Client: The target is a Xaa-Pro dipeptidyl-peptidase C-terminal domain-containing protein from Bacteroidota.

Target sequence: MALFKITVKNPMFRNGIRLEKGMSVQVVMISAAHYPLHYKNGEAIVDAFQRIWAVDLRKANAVNSAILEVVEIK

Starting minibinder: SVAEDMAELDRIEDALHEAAILLEGRDFAGVARQLRIVERMLRRFRRRSTSRDAEVRNRLRNKEDYTRYLGRLLERWSQ

Structure prediction before any mutation:
Amino acid sequence: MALFKITVKNPMFRNGIRLEKGMSVQVVMISAAHYPLHYKNGEAIVDAFQRIWAVDLRKANAVNSAILEVVEIK
Amino acid sequence: SVAEDMAELDRIEDALHEAAILLEGRDFAGVARQLRIVERMLRRFRRRSTSRDAEVRNRLRNKEDYTRYLGRLLERWSQ
């Protein structure tokens, strides 16, 4: 199991979706090889932001490294 | 078509998932072979696909980035 923290590093507003700098979620992946930004096109991240922040990252086109910072928590 | 591109991107994702499983099992030679397979699939996809669809392009970039990431992880774990 590998734990990751995903944080909005650049705020944005798109398609009615507002992301604020510092909004974050944590996701658990099977391992570091299942990098959350890439595995299943960021499905775990999208689901967590919808659950915690009620925002649709896909609609915001925000599932990318320009908007999100991904850090493994050891 | 977009549908055909999405299906091929799904196949590429499955191939990357296999590489991740091999890496978890520390089969480093297997990871290297699998990533070469993925790279060939990506080259073929880029030659064939003419889609301007934003989601197709985003998924392609995601698969390219993941391939590089697993390559770096392979180097790190095999040291």

Consultant: Every structure and outcome here is computed by a predictive model rather than measured in the lab.

Client: What does Y66N do to the binder?

Consultant: Y66N is predicted to diminish binding. On binder helix 3, Y66 hydrogen-bonds to the backbone of target A33 and rests against target H38. With asparagine, the model cannot place the binder reliably. The shorter side chain probably cannot span the same distance or replace the ring's surface.

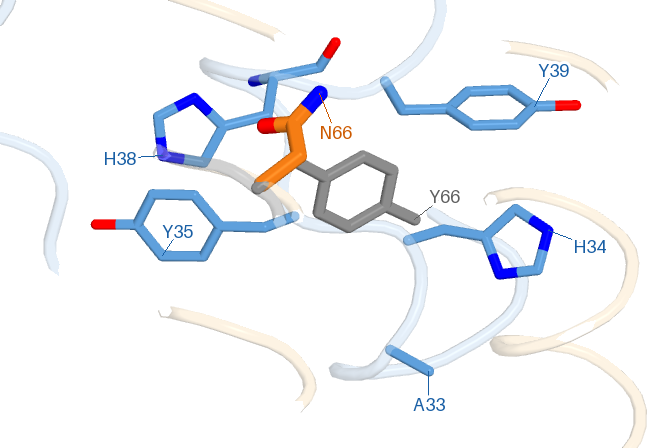
Y66N laid onto the earlier pose, with the old side chain gray, the new one orange, and target residues including A33 and H38 blue. The close-ups each come from a single predicted structure, whose polar contacts are dashed; the text goes by what most predictions agree on, which may be fewer bonds.

Client: What about L73Y, farther along that helix?

Consultant: The L73Y variant is less likely to bind, by the model. L73 sits against target A32 and A33, and tyrosine leaves the binding arrangement uncertain. These small loop residues may suit leucine better than a broad, rigid ring.

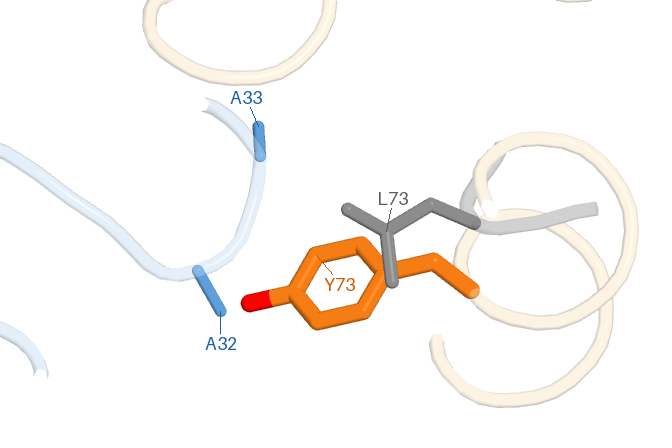
L73Y beside target A32 and A33.

Client: And D65I?

Consultant: D65I is disfavored by the calculation, so the starting sequence remains the working design. D65, also on helix 3, lies against target H38. Isoleucine replaces its carboxylate with a branched hydrocarbon, and no dependable complex emerges. A polar side chain may be preferable beside this histidine.

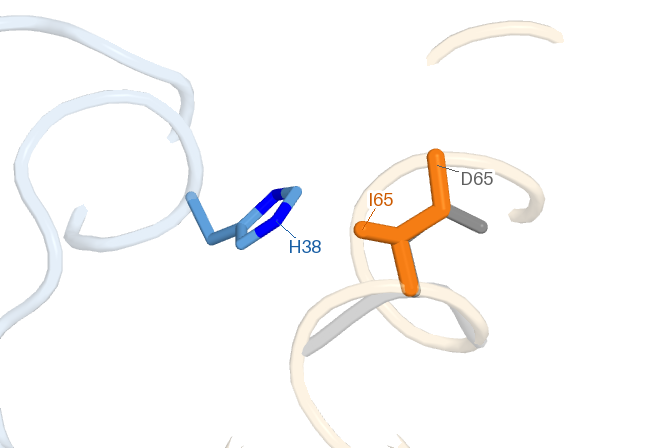
D65I laid onto the earlier pose, near target H38.

Client: How does N62S fare?

Consultant: N62S is expected to enhance affinity and joins the working design. On helix 3, N62 leans on target H38 and hydrogen-bonds to it and to the backbone of target L37. Serine keeps only the bond to H38, but helix 1 gains contacts: binder E13 and H17 hydrogen-bond to target N41 and Y39, respectively, and binder L23 meets target A33. The smaller residue may let the whole binder settle more comfortably.

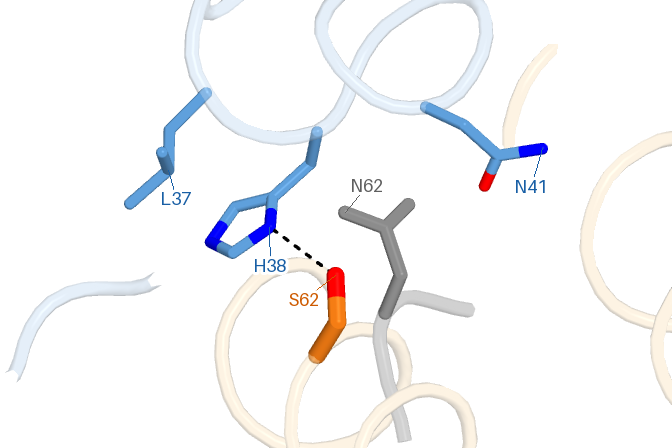
N62S with target L37, H38 and N41.

Client: What happens with E13S on that background?

Consultant: The calculation favors E13S, making E13S/N62S the working design. E13, on helix 1, hydrogen-bonds to target N41 and the backbone of target K40, whereas serine has no lasting contact. Binder H17 now lies against K40 and gives up its bond to target Y39. Binder R76 also approaches target K74, a pairing of positive charges that is unlikely to help. The contacts do not clearly explain the gain.

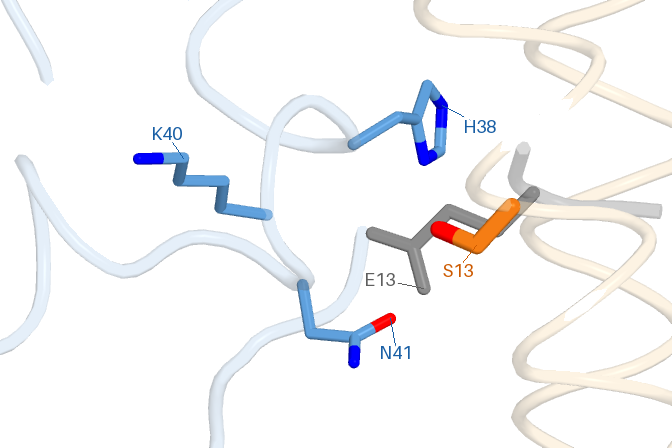
E13S with target H38, K40 and N41.

Client: What if S62N puts the asparagine back?

Consultant: S62N is expected to reduce affinity, so serine stays. In place of serine's hydrogen bond to target H38, N62 bonds to it through its own backbone, presses against it, and bonds to the backbone of target V63. Binder D65 loses contact with H38, and binder R76 moves away from target K74. The added bulk may shift how helix 3 sits.

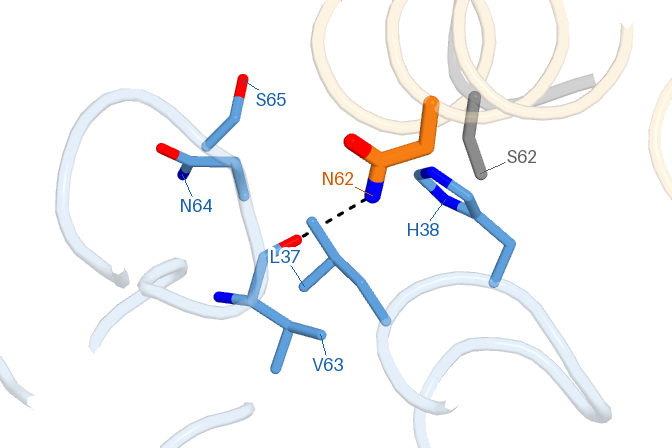
S62N among target residues including L37, H38 and V63.

Client: How about H17W on helix 1?

Consultant: By the model, H17W makes the design less likely to bind. H17 touches target Y39 and K40 and hydrogen-bonds to the K40 backbone. Tryptophan lies against Y39 and bonds to it, but loses K40. That loss plausibly outweighs any relief from binder R76 leaving target K74.

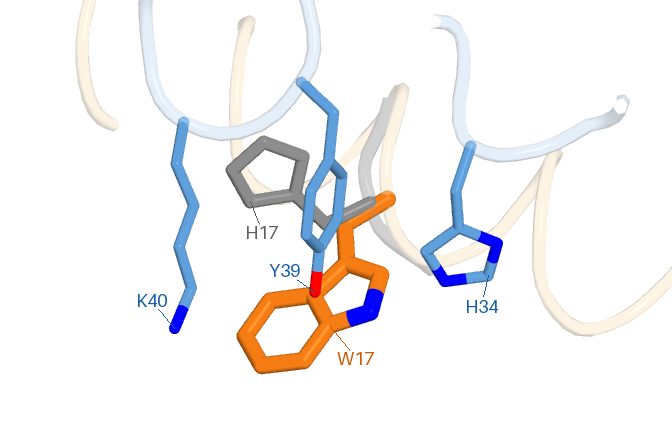
H17W with target H34, Y39 and K40.

Client: What is the prediction for Y66E?

Consultant: Y66E is predicted to diminish binding sharply. In the working design, the ring nestles against target Y35 and H38 while the residue bonds to the backbone of target A33. Glutamate gives no trustworthy placement. It lacks the aromatic face and ordinarily cannot donate a hydrogen bond, and either difference could matter.

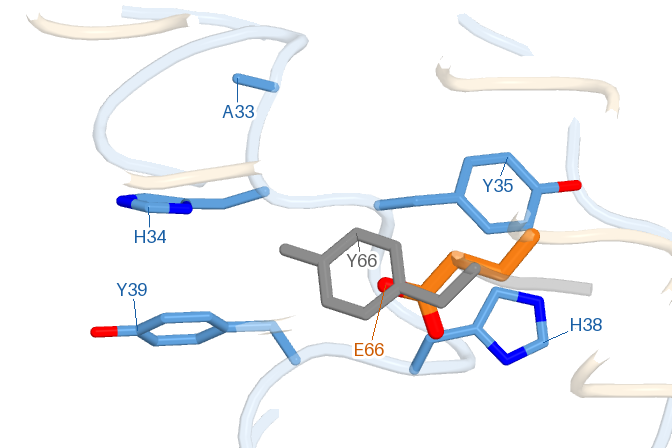
Y66E among target residues including A33, Y35 and H38.

Client: And S62Q?

Consultant: S62Q is strongly disfavored by the calculation. Like asparagine, glutamine touches target H38, bonds to it through the binder backbone, and bonds to the backbone of target V63. Meanwhile, binder H17 no longer rests on target K40, nor binder D65 on H38. Both amides make more local contact than serine, apparently at the expense of the fit elsewhere.

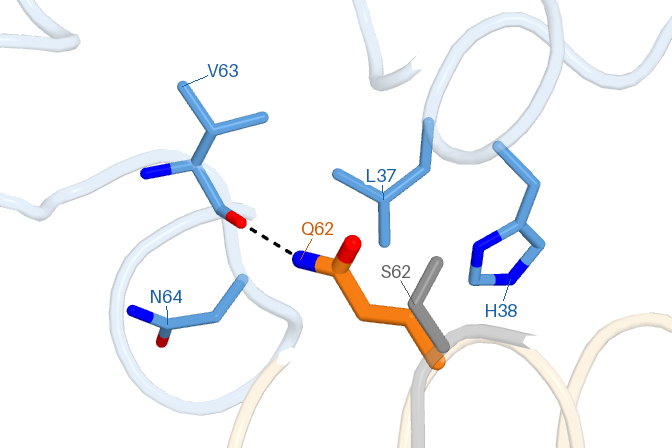
S62Q with target L37, H38, V63 and N64.

Client: What does A20M do?

Consultant: The A20M mutation is expected to reduce affinity. A20, on helix 1, faces target A33. Methionine keeps that contact and extends to target H34 and Y39, but binder H17 loses its packing against target Y39 and K40, and binder L23 leaves A33. The long side chain seems to hold its neighbors off the surface.

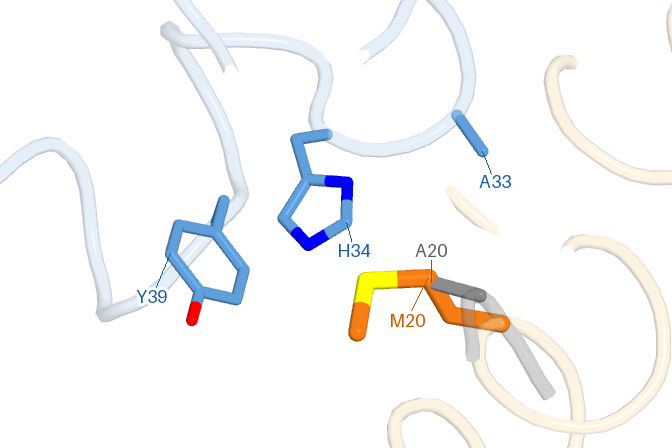
A20M with target A33, H34 and Y39.

Client: How does Y69F compare with the working design?

Consultant: The Y69F variant is far less likely to bind, by the model. On helix 3, Y69 lies against target A32 and Y35 and hydrogen-bonds to the A32 backbone. Phenylalanine retains only Y35, and binder D65 also loses target H38. Since the mutation removes just the hydroxyl, that group's bond probably anchors the ring to the loop.

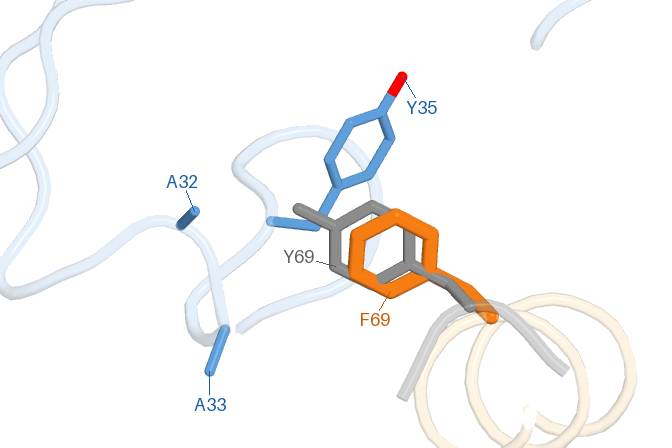
Y69F with target A32, A33 and Y35.

Client: What about K63Y?

Consultant: K63Y is expected to reduce affinity greatly. K63 reaches from helix 3 to hydrogen-bond with target N41, and with tyrosine the model finds no convincing complex. A stiff ring is probably a poor substitute for a flexible chain that can bring its charged tip to the amide.

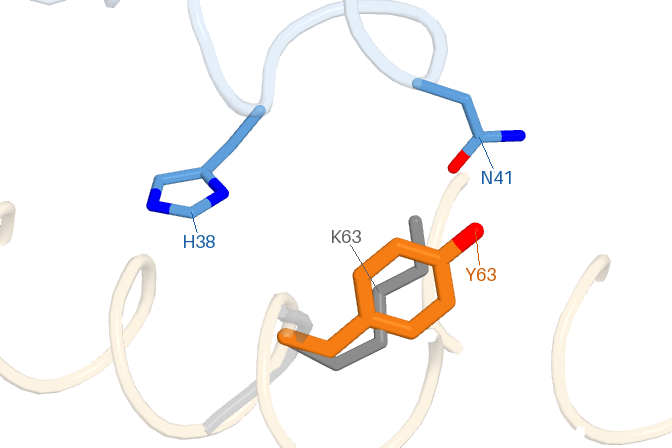
K63Y laid onto the earlier pose, near target H38 and N41.

Client: And A20S?

Consultant: The calculation strongly disfavors A20S. Alanine makes a nonpolar contact with target A33, while serine leaves the binder's position unresolved. Burying a hydroxyl without a partner may be costly. Together with A20M, this suggests the position needs to be both small and nonpolar.

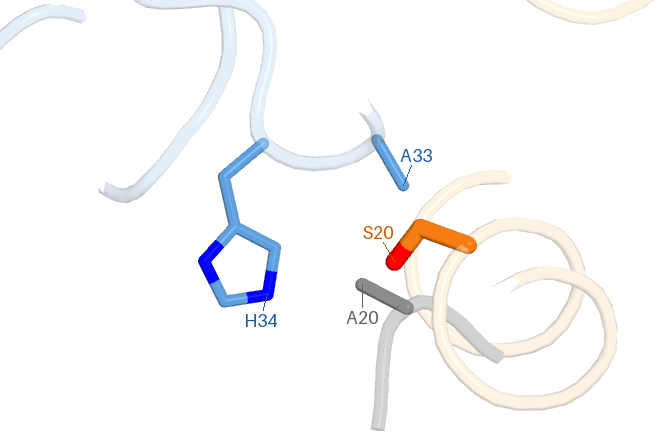
A20S beside target A33 and H34.

Client: How does D65F turn out?

Consultant: D65F is predicted to diminish binding markedly. A phenyl ring could in principle stack on target H38, which D65 touches, but no reliable binding geometry appears. Isoleucine and phenylalanine differ in shape, so their shared loss of charge and polarity is a plausible cause.

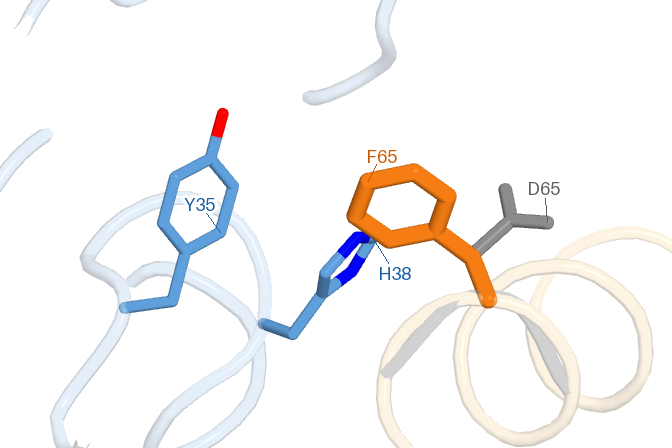
D65F laid onto the earlier pose, near target Y35 and H38.

Client: What follows from L70M?

Consultant: With L70M, the design is much less likely to bind, by the model. L70, on helix 3, meets target A33, and the variant cannot be positioned with confidence. Methionine is also hydrophobic and similar in size, so leucine's branched shape may be what matters.

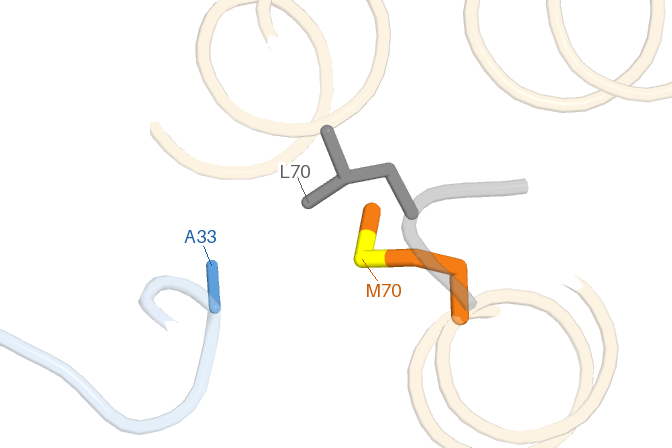
L70M beside target A33.

Client: What about Y66S?

Consultant: A large reduction in affinity is expected from Y66S, and the modelled complex is again uncertain. Serine has a hydroxyl, but is probably too short to reach the backbone of target A33 or cover target Y35 and H38. Asparagine, glutamate and serine all point to a need for tyrosine's reach and ring.

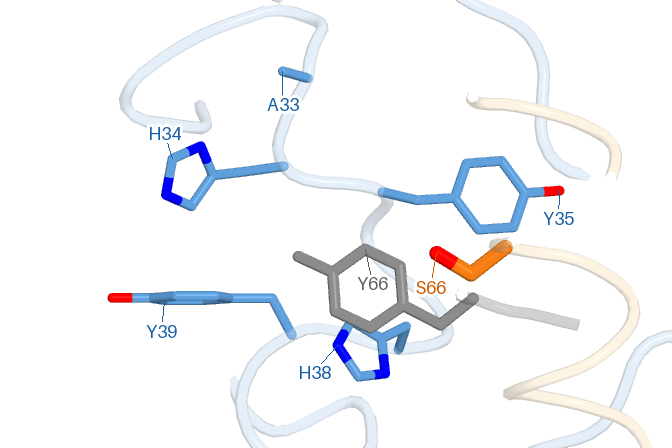
Y66S among target residues including A33, Y35 and H38.

Client: And L73F?

Consultant: L73F is heavily disfavored by the calculation. Leucine's fit against target A32 and A33 gives way to an unsettled pose. Because tyrosine also fares poorly here, the likely problem is the aromatic ring, with or without a hydroxyl.

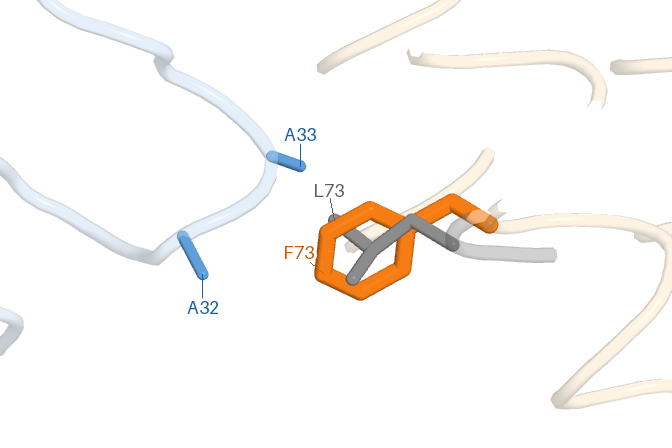
L73F beside target A32 and A33.

Client: What does H17D do?

Consultant: H17D is predicted to boost binding substantially and enters the working design. Like histidine, aspartate touches target Y39 and K40 and hydrogen-bonds to the K40 backbone. The gains lie along helix 1: binder S13 bonds to target N41, binder A20 meets target Y39, and binder E24 meets target I30. Binder D65 leaves target H38, and binder R76 moves away from target K74. The shorter side chain may let the helix sit closer, and its negative charge may complement K40, although no salt bridge is predicted.

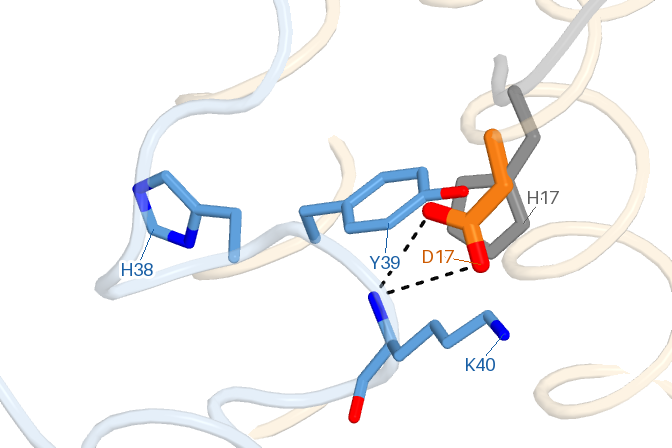
H17D with target H38, Y39 and K40.

Client: How about E24L?

Consultant: E24L is expected to reduce affinity steeply, so glutamate stays. On helix 1, E24 lies against target I30 and H34. Leucine keeps I30 but loses H34. Glutamate may suit this mixed surface because it offers both a hydrocarbon stretch for the isoleucine and a polar end for the histidine.

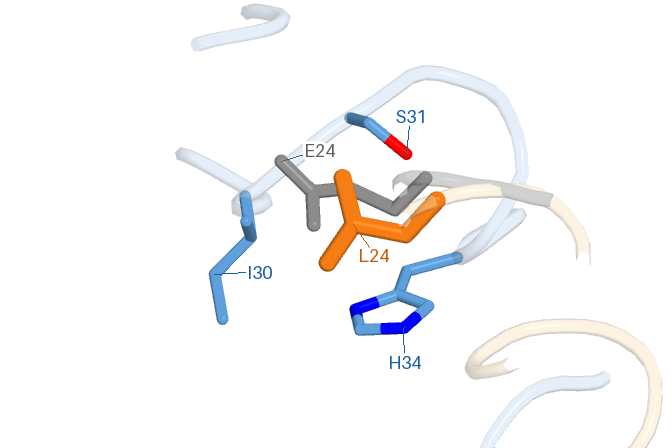
E24L with target I30, S31 and H34.

Client: Which design comes out best overall?

Consultant: E13S/H17D/N62S, which the calculation strongly favors over the start and whose interface is modelled with confidence.

Final sequence: SVAEDMAELDRISDALDEAAILLEGRDFAGVARQLRIVERMLRRFRRRSTSRDAEVRNRLRSKEDYTRYLGRLLERWSQ

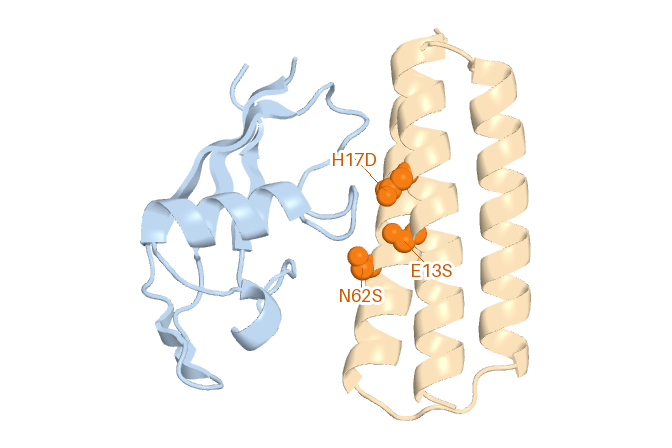
The whole final complex, with the target pale blue, the binder pale orange, and the E13S/H17D/N62S side chains as orange spheres.

Client: So what does this target want from a binder?

Consultant: The predictions favor helices 1 and 3 fitting closely against the target's loop residues between I30 and N41. On binder helix 3, they favor tyrosines at 66 and 69, whose rings meet the target's aromatic residues while their hydroxyls bond to the backbone of target A33 and A32. Binder L70 and L73 give target A33 a nonpolar cover, joined by binder L23 and W77, which are untested. Binder K63 supplies a hydrogen bond to target N41.

Elsewhere on the binder, the model mostly prefers short side chains: serine at 13 and 62, aspartate at 17 beside target K40, and alanine at 20. It also favors keeping E24 and D65, even though D65 has no direct target contact in the final complex.

The predictions argue against extra bulk at binder positions 17, 20 and 62, a hydroxyl at 20, rings at 63 and 73, methionine at 70, hydrophobic replacements at 24 and 65, and the loss of either interface tyrosine. A mutation that adds contacts of its own can cost its neighbors theirs, so each is best judged across the whole interface.